The target is the bacterial endoribonuclease YoeB.

Target sequence: MRLVSDRSAWDDCTHWQTTDRKVLQRINTLIDAALRDPLDGIGKPEQLKYGAAGAWSRRITEEHRLVYLVDGEDLIILQARYHY

Starting minibinder: MDVDIPVRKSFEEAEEIIRRALEGFSRVKVEVFEGSDGNPVILAEGFNEEGESIGLQYVAGGDLDVELFNAESEEFEERFEEVVRRLEEELSQ

Structure prediction before any mutation:
Amino acid sequence: MRLVSDRSAWDDCTHWQTTDRKVLQRINTLIDAALRDPLDGIGKPEQLKYGAAGAWSRRITEEHRLVYLVDGEDLIILQARYHY
Amino acid sequence: MDVDIPVRKSFEEAEEIIRRALEGFSRVKVEVFEGSDGNPVILAEGFNEEGESIGLQYVAGGDLDVELFNAESEEFEERFEEVVRRLEEELSQ
């Protein structure tokens, strides 16, 4: 499975690289878990009812979510900051 | 809220200690794998019936991170503190 990032998700990660590297490490481990099984696992994966159709959410922290979707062989990271 | 706990045990010992610390939760998930950087990883989470949870992350070579999610009860916050105390006792010696 290939890992693909939207520009906004990439910007979220670069934000964390300079402000909180522990959060970035959490994001990286959640991405690794989602690559193994995008639909089940750690972080309470939930399918979103609104926003991008077929997107999933996992909890980074209480305030932040990792949002992604599967498109064929691609795991597409859409967001890695905030809870909206 | 989150707590970082030093780990002075092997990865295998830490996995056993983490799994035991989450016994008694209504639902427990544990994943053990090698991360993209080559370091072994433990991700774990214990839930009560109300959906409050304690999340744990250990990447070999670092500290154990313990985080409280969706806490809405004093009882669950006390359970979080008990889990942290147990982990500190078992991992830092």

All structures here are computed, and the effects on binding are predictions that no experiment has tested.

## Design 1: positions 31 and 53

Mutating the binder's glutamate 31 to aspartate and serine 53 to valine gives a design that scores below the starting sequence, which remains the incumbent. Glu31 lies against target Ile42 and hydrogen bonds to its backbone, whereas the shorter Asp31 pairs with target Arg36. Valine has no hydroxyl to keep Ser53's hydrogen bond to target Arg59. Contacts with target Thr61 and Glu62 also slip, and either mutation could be responsible.

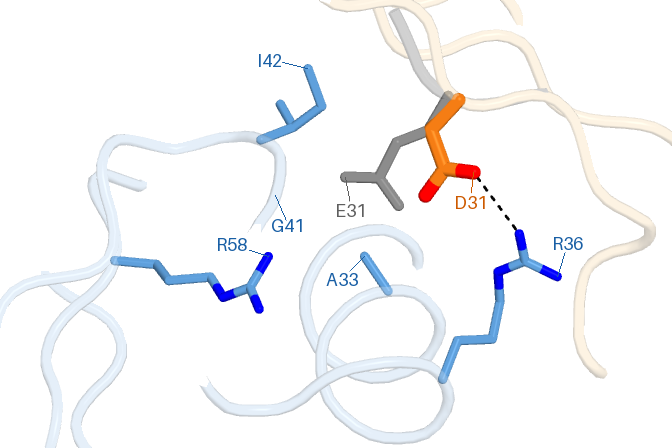
Glutamate 31 to aspartate near target Arg36 and Ile42, with the old side chain gray, the new one orange and target residues blue. These views use one predicted model apiece and draw its polar contacts as dashes; the discussion ignores those that don't recur across predictions.

## Design 2: positions 4 and 67

Aspartate 4 to glutamate, with glutamate 67 to methionine, makes a far poorer predicted binder. In the incumbent, Asp4 forms a salt bridge with target Lys22 and Glu67 rests against target Thr61. The variant cannot be placed reliably, so the extra length at 4 and the lost charge at 67 are only possible causes.

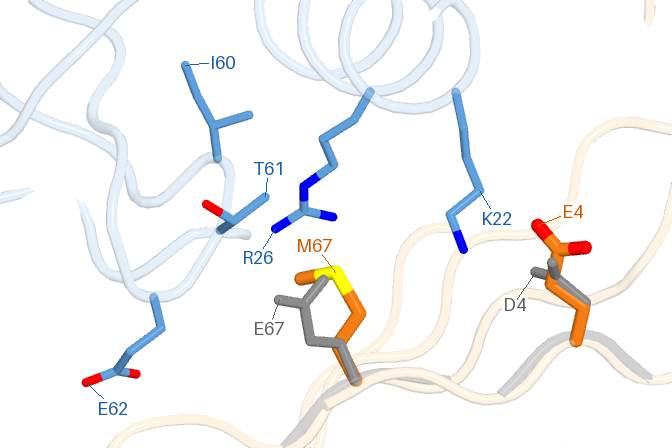
Aspartate 4 to glutamate and glutamate 67 to methionine, overlaid on the earlier pose near target Lys22 and Thr61.

## Design 3: positions 45 and 59

With glutamate 45 to tyrosine and valine 59 to leucine, the design scores far below the incumbent. Binder Glu45 pairs with target Arg59 and hydrogen bonds to the target's Gly43 backbone, while binder Val59 touches target Gln25. Tyrosine gives up the charge, and both replacements add bulk that may not fit, though no dependable model of the complex emerges to check this.

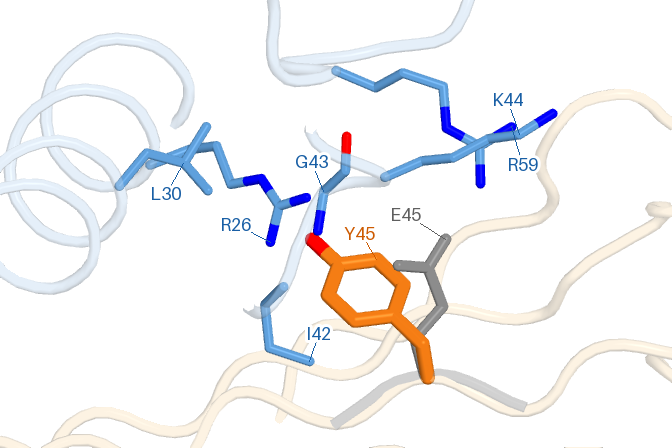
Glutamate 45 to tyrosine, overlaid on the earlier pose near target Gly43 and Arg59.

## Design 4: positions 67 and 69

Glutamate 67 to arginine plus phenylalanine 69 to lysine yields a much poorer predicted binder. The incumbent's Phe69 lies across target Arg59, Thr61 and Glu62, with binder Glu67 also against Thr61. The variant's placement is uncertain, but losing the ring and adding positive charge near the target's arginine could both hurt.

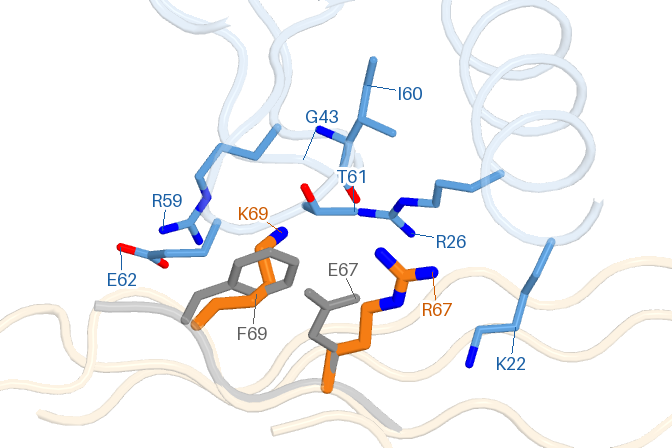
Glutamate 67 to arginine and phenylalanine 69 to lysine, overlaid on the earlier pose near target Arg59, Thr61 and Glu62.

## Design 5: position 2

Aspartate 2 to isoleucine, on its own, scores below the incumbent. Asp2, on the binder's first strand, forms a salt bridge with target Lys22, while isoleucine finds no lasting partner. This suggests the charge pair is useful even though binder Asp4 engages the same lysine.

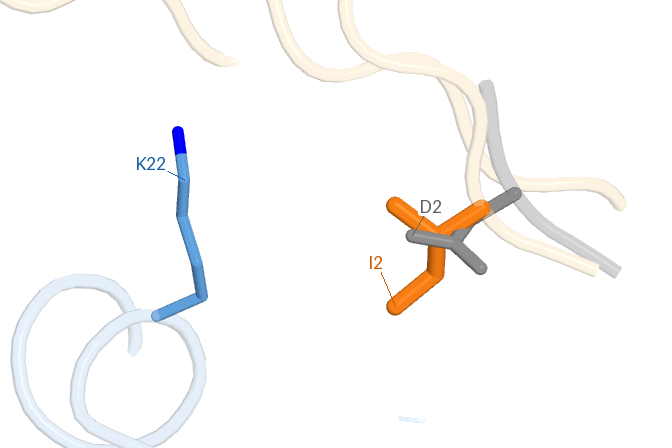
Aspartate 2 to isoleucine beside target Lys22.

## Design 6: position 32

Changing valine 32 to serine scores about level with the incumbent and is not carried forward. Either residue on this second-strand site only grazes target Arg36, which probably explains the tolerance. Binder Phe47 settles against target Lys44, without evident benefit.

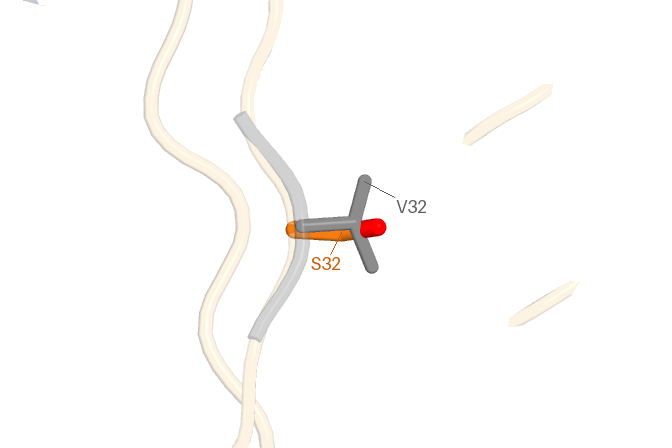
Valine 32 to serine, with no target residue close enough to draw.

## Design 7: position 36

Serine 36 to tyrosine produces a far poorer predicted binder. Ser36 sits in a binder loop and hydrogen bonds to target Asp32 through both its backbone and its side chain. Tyrosine also has a hydroxyl, but holds it much farther out on a bulky ring. It probably cannot reproduce that close fit, although the variant has no trustworthy pose to confirm it.

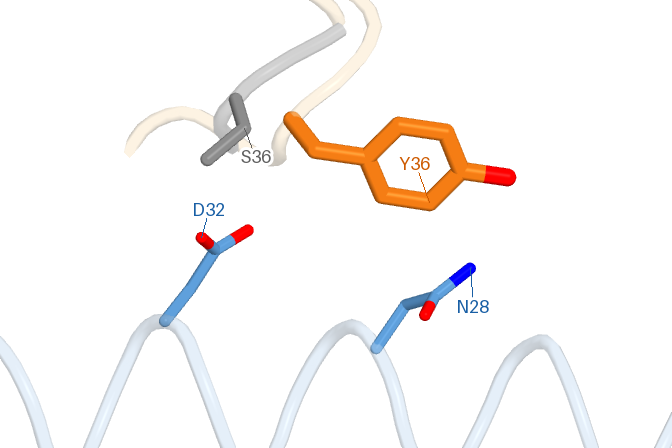
Serine 36 to tyrosine, overlaid on the earlier pose near target Asn28 and Asp32.

## Design 8: positions 47 and 72

Phenylalanine 47 to tyrosine, with glutamate 72 to arginine, scores above the incumbent, and both mutations are carried forward. Binder Phe47 only brushes target Arg59, and Tyr47 extends that light contact to target Gly43 and Lys44. Loop position 72 has no persistent contact with the target before or after. These small differences do not explain the gain.

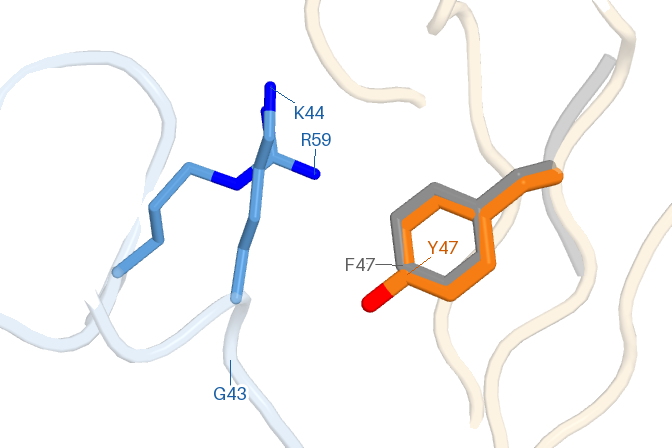
Phenylalanine 47 to tyrosine near target Gly43, Lys44 and Arg59.

## Design 9: positions 57 and 67

Combining glutamine 57 to histidine with glutamate 67 to asparagine gives a poorer predicted binder than the new incumbent. His57 keeps glutamine's packing against target Arg26 and Thr29 and its hydrogen bond to Thr29, and also reaches target Gln25. Asn67, however, leaves target Thr61, and binder Lys29 loses its hydrogen bond to the target's Gly41 backbone. The contacts point more toward position 67, but neither mutation is tested alone.

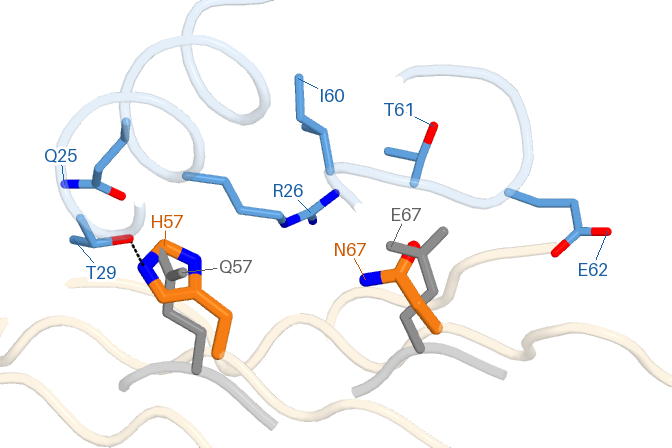
Glutamine 57 to histidine and glutamate 67 to asparagine near target Gln25, Arg26, Thr29 and Thr61.

## Design 10: positions 4 and 31

Aspartate 4 to glutamine and glutamate 31 to glycine together score far below the incumbent. There, Asp4 pairs with target Lys22, and Glu31 pairs with target Arg36 while also holding target Ile42. The mutations remove both charges, and glycine may loosen the binder's second strand. This remains inference, since the variant's position on the target is unresolved.

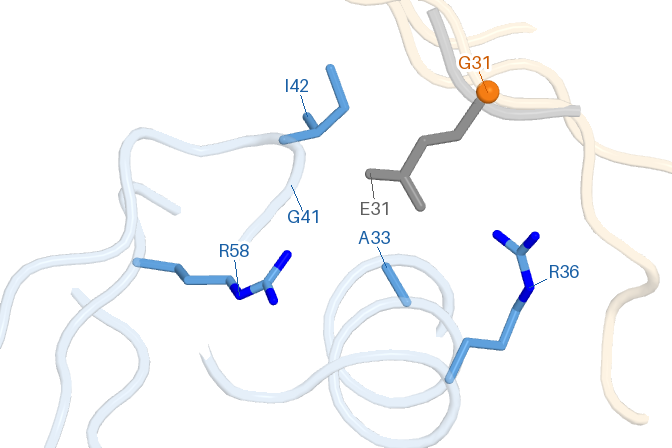
Glutamate 31 to glycine, overlaid on the earlier pose near target Arg36 and Ile42.

## Design 11: positions 33 and 53

The design carrying phenylalanine 33 to leucine and serine 53 to lysine is a much poorer predicted binder. Phe33 lies against Asp32 and Arg36 on the target's helix, and Ser53 hydrogen bonds to target Arg59. No convincing complex is modeled. Leucine may cover the helix less well than a flat ring, and lysine may be repelled by Arg59.

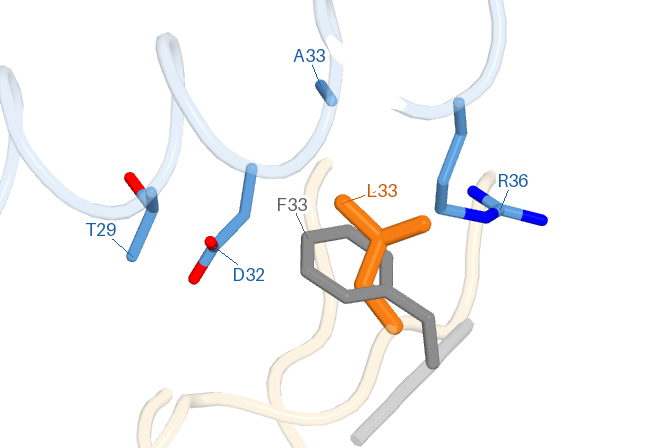
Phenylalanine 33 to leucine, overlaid on the earlier pose near target Asp32 and Arg36.

## Design 12: position 51

Glycine 51 to aspartate scores above the incumbent and takes its place. Gly51, on the binder's fourth strand, makes no sustained contact, whereas Asp51 forms a salt bridge with Lys44 in a target loop. As the only mutation, it earns the credit, most likely because it gives that lysine an acidic partner without sacrificing an existing contact.

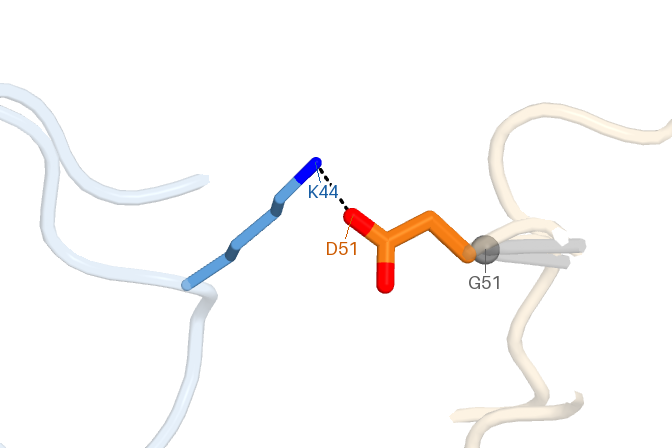
Glycine 51 to aspartate beside target Lys44.

## Design 13: positions 67 and 68

Glutamate 67 to aspartate, paired with leucine 68 to alanine, scores far below the incumbent. Glu67 rests on target Thr61 and hydrogen bonds to the target's Glu62 backbone, while the shorter Asp67 pairs with target Lys22 instead. Ala68 loses leucine's faint touch on Glu62. Binder Glu45 gains contacts with target Arg26 and Ile42, but these do not compensate. Reach may matter at 67, or alanine may weaken the fifth strand.

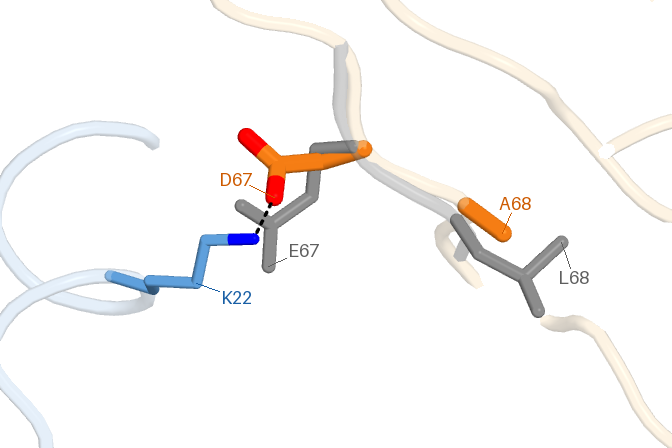
Glutamate 67 to aspartate and leucine 68 to alanine near target Lys22, with the old binder overlaid on the new pose.

## Design 14: position 31

Mutating only glutamate 31 to leucine makes a far poorer predicted binder. Leucine can provide packing, but neither the salt bridge to target Arg36 nor the hydrogen bond to the target's Ile42 backbone. The binder is modeled in a different pose, with Leu31 against target Leu78. Glutamate's polar contacts therefore seem to help set the binder's orientation.

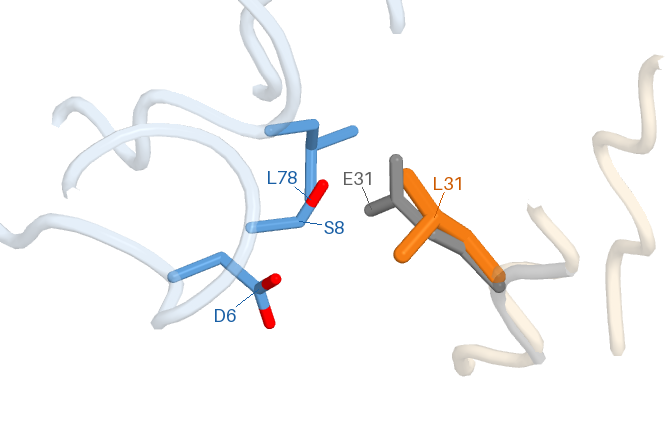
Glutamate 31 to leucine near target Asp6, Ser8 and Leu78, with the old binder overlaid on the new pose.

## Design 15: positions 4 and 67

With aspartate 4 to asparagine and glutamate 67 to histidine, the design scores below the incumbent. Asn4 keeps aspartate's size but lacks its charge, and the salt bridge to target Lys22 fades to a glancing contact. His67 leaves target Thr61 and Glu62 for target Arg26, and binder Lys29 loses its bond to target Gly41. Any of these losses could contribute.

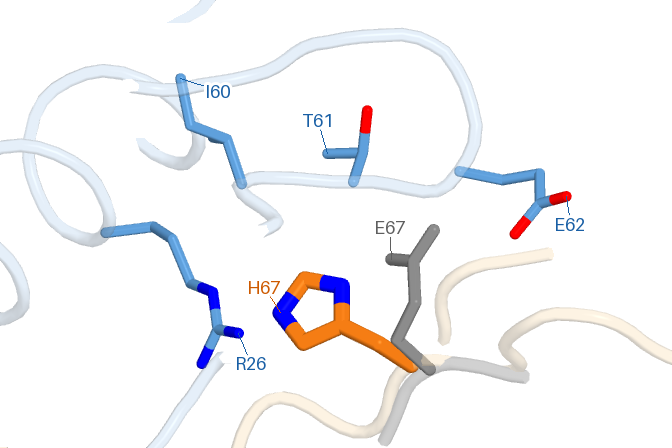
Glutamate 67 to histidine near target Arg26, Thr61 and Glu62.

## Design 16: positions 29 and 41

Lysine 29 to glycine plus valine 41 to isoleucine gives a much poorer predicted binder. Binder Lys29 pairs with target Asp40 and hydrogen bonds to the target's Gly41 backbone, and glycine does neither. Binder Ile41 sits against target Thr29 just as valine does. The missing lysine looks the likelier cause, though it is not isolated, and new contacts with target Ala33 and Arg26 fail to offset the loss.

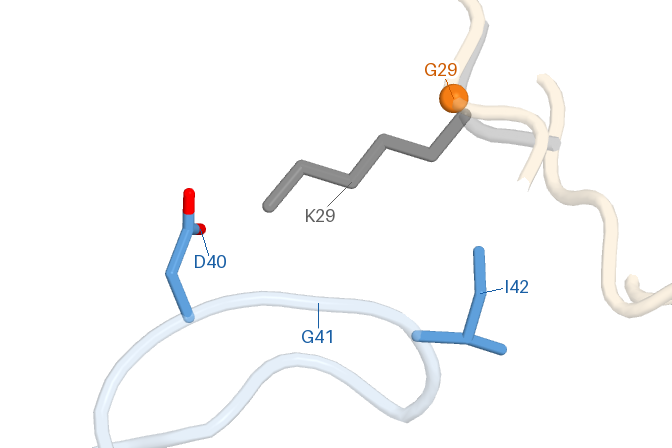
Lysine 29 to glycine near target Asp40, Gly41 and Ile42.

## Design 17: positions 29 and 31

Lysine 29 to glutamine and glutamate 31 to lysine score far below the incumbent. The first removes the charge facing target Asp40, and the second would put a positive charge by target Arg36. That mismatch plausibly explains why the binder docks differently, with Gln29 bonding to target Gln79 and Tyr84, and Lys31 meeting target Asp6, Ser8 and Leu78.

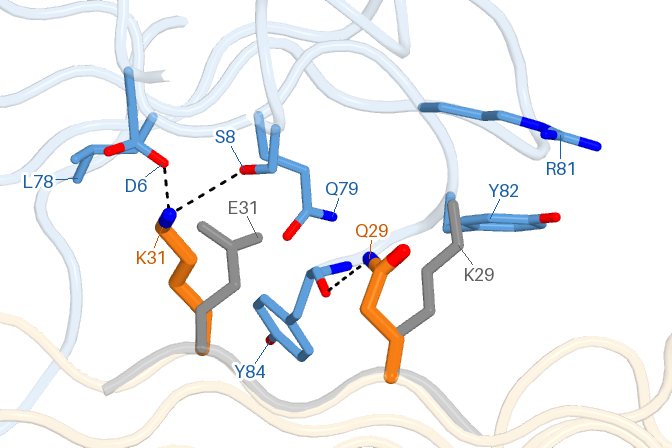
Lysine 29 to glutamine and glutamate 31 to lysine near target Asp6, Gln79 and Tyr84, with the old binder overlaid on the new pose.

## Design 18: positions 65 and 70

Aspartate 65 to tryptophan, with asparagine 70 to aspartate, makes a better predicted binder, and both are kept. Trp65 trades a salt bridge with target Lys22 for broad packing against target Lys22, Arg26 and Thr61, where the long basic side chains suit an aromatic ring. Asp70 retains the backbone hydrogen bond to target Glu62 and adds salt bridges to target Lys44 and Arg59, which may outweigh its closeness to Glu62's negative charge. Binder Glu45 also gains packing against target Ile42, and binder Gln57 a hydrogen bond to target Arg26. The gain cannot be assigned to either mutation alone.

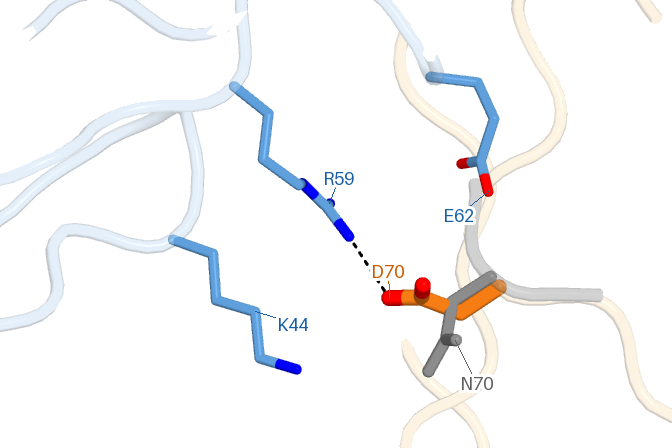
Asparagine 70 to aspartate near target Lys44, Arg59 and Glu62.

## What the predictions favor

Design 18 is the best overall and a far better predicted binder than the start. It carries the new residues Tyr47, Asp51, Trp65, Asp70 and Arg72.

Final sequence: MDVDIPVRKSFEEAEEIIRRALEGFSRVKVEVFEGSDGNPVILAEGYNEEDESIGLQYVAGGDLWVELFDARSEEFEERFEEVVRRLEEELSQ

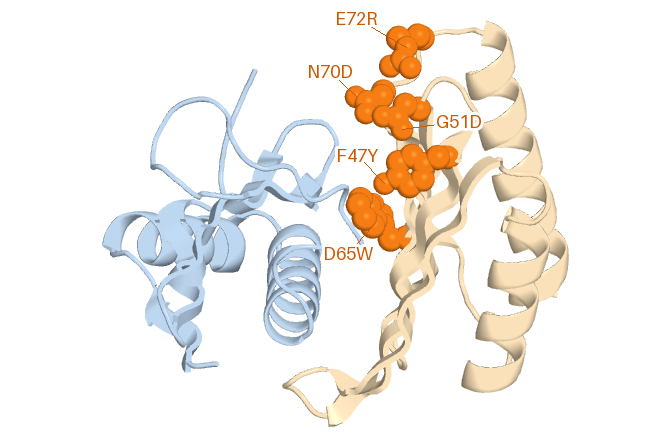
The whole final complex, with the target pale blue, the binder pale orange and side chains that differ from the start as orange spheres.

The predictions favor acidic binder residues facing YoeB's basic ones: Asp2 and Asp4 at target Lys22, and Glu45, Asp51 and Asp70 around target Lys44 and Arg59. The target loop from Asp40 to Ile42 is best matched by a lysine at binder position 29 and a glutamate at 31, both long enough to bond to its backbone. Single mutations give the clearest support for Asp2, Glu31, Ser36 and Asp51.

For packing, the models place binder Phe33, Val41, Leu43, Gln57 and Val59 along the target's helix, with aromatic rings at 65 and 69 flanking target Thr61. Small hydroxyl side chains at binder positions 36 and 53 supply close hydrogen bonds. Glu67 also looks worth keeping, since every design replacing it scores lower, although each carries a second mutation.

The predictions argue against a bulky residue at 36, positive charges near the target's arginines, and shortening or neutralizing the side chains that reach its backbone. They favor keeping those contacts and adding partners for nearby target residues such as Lys44.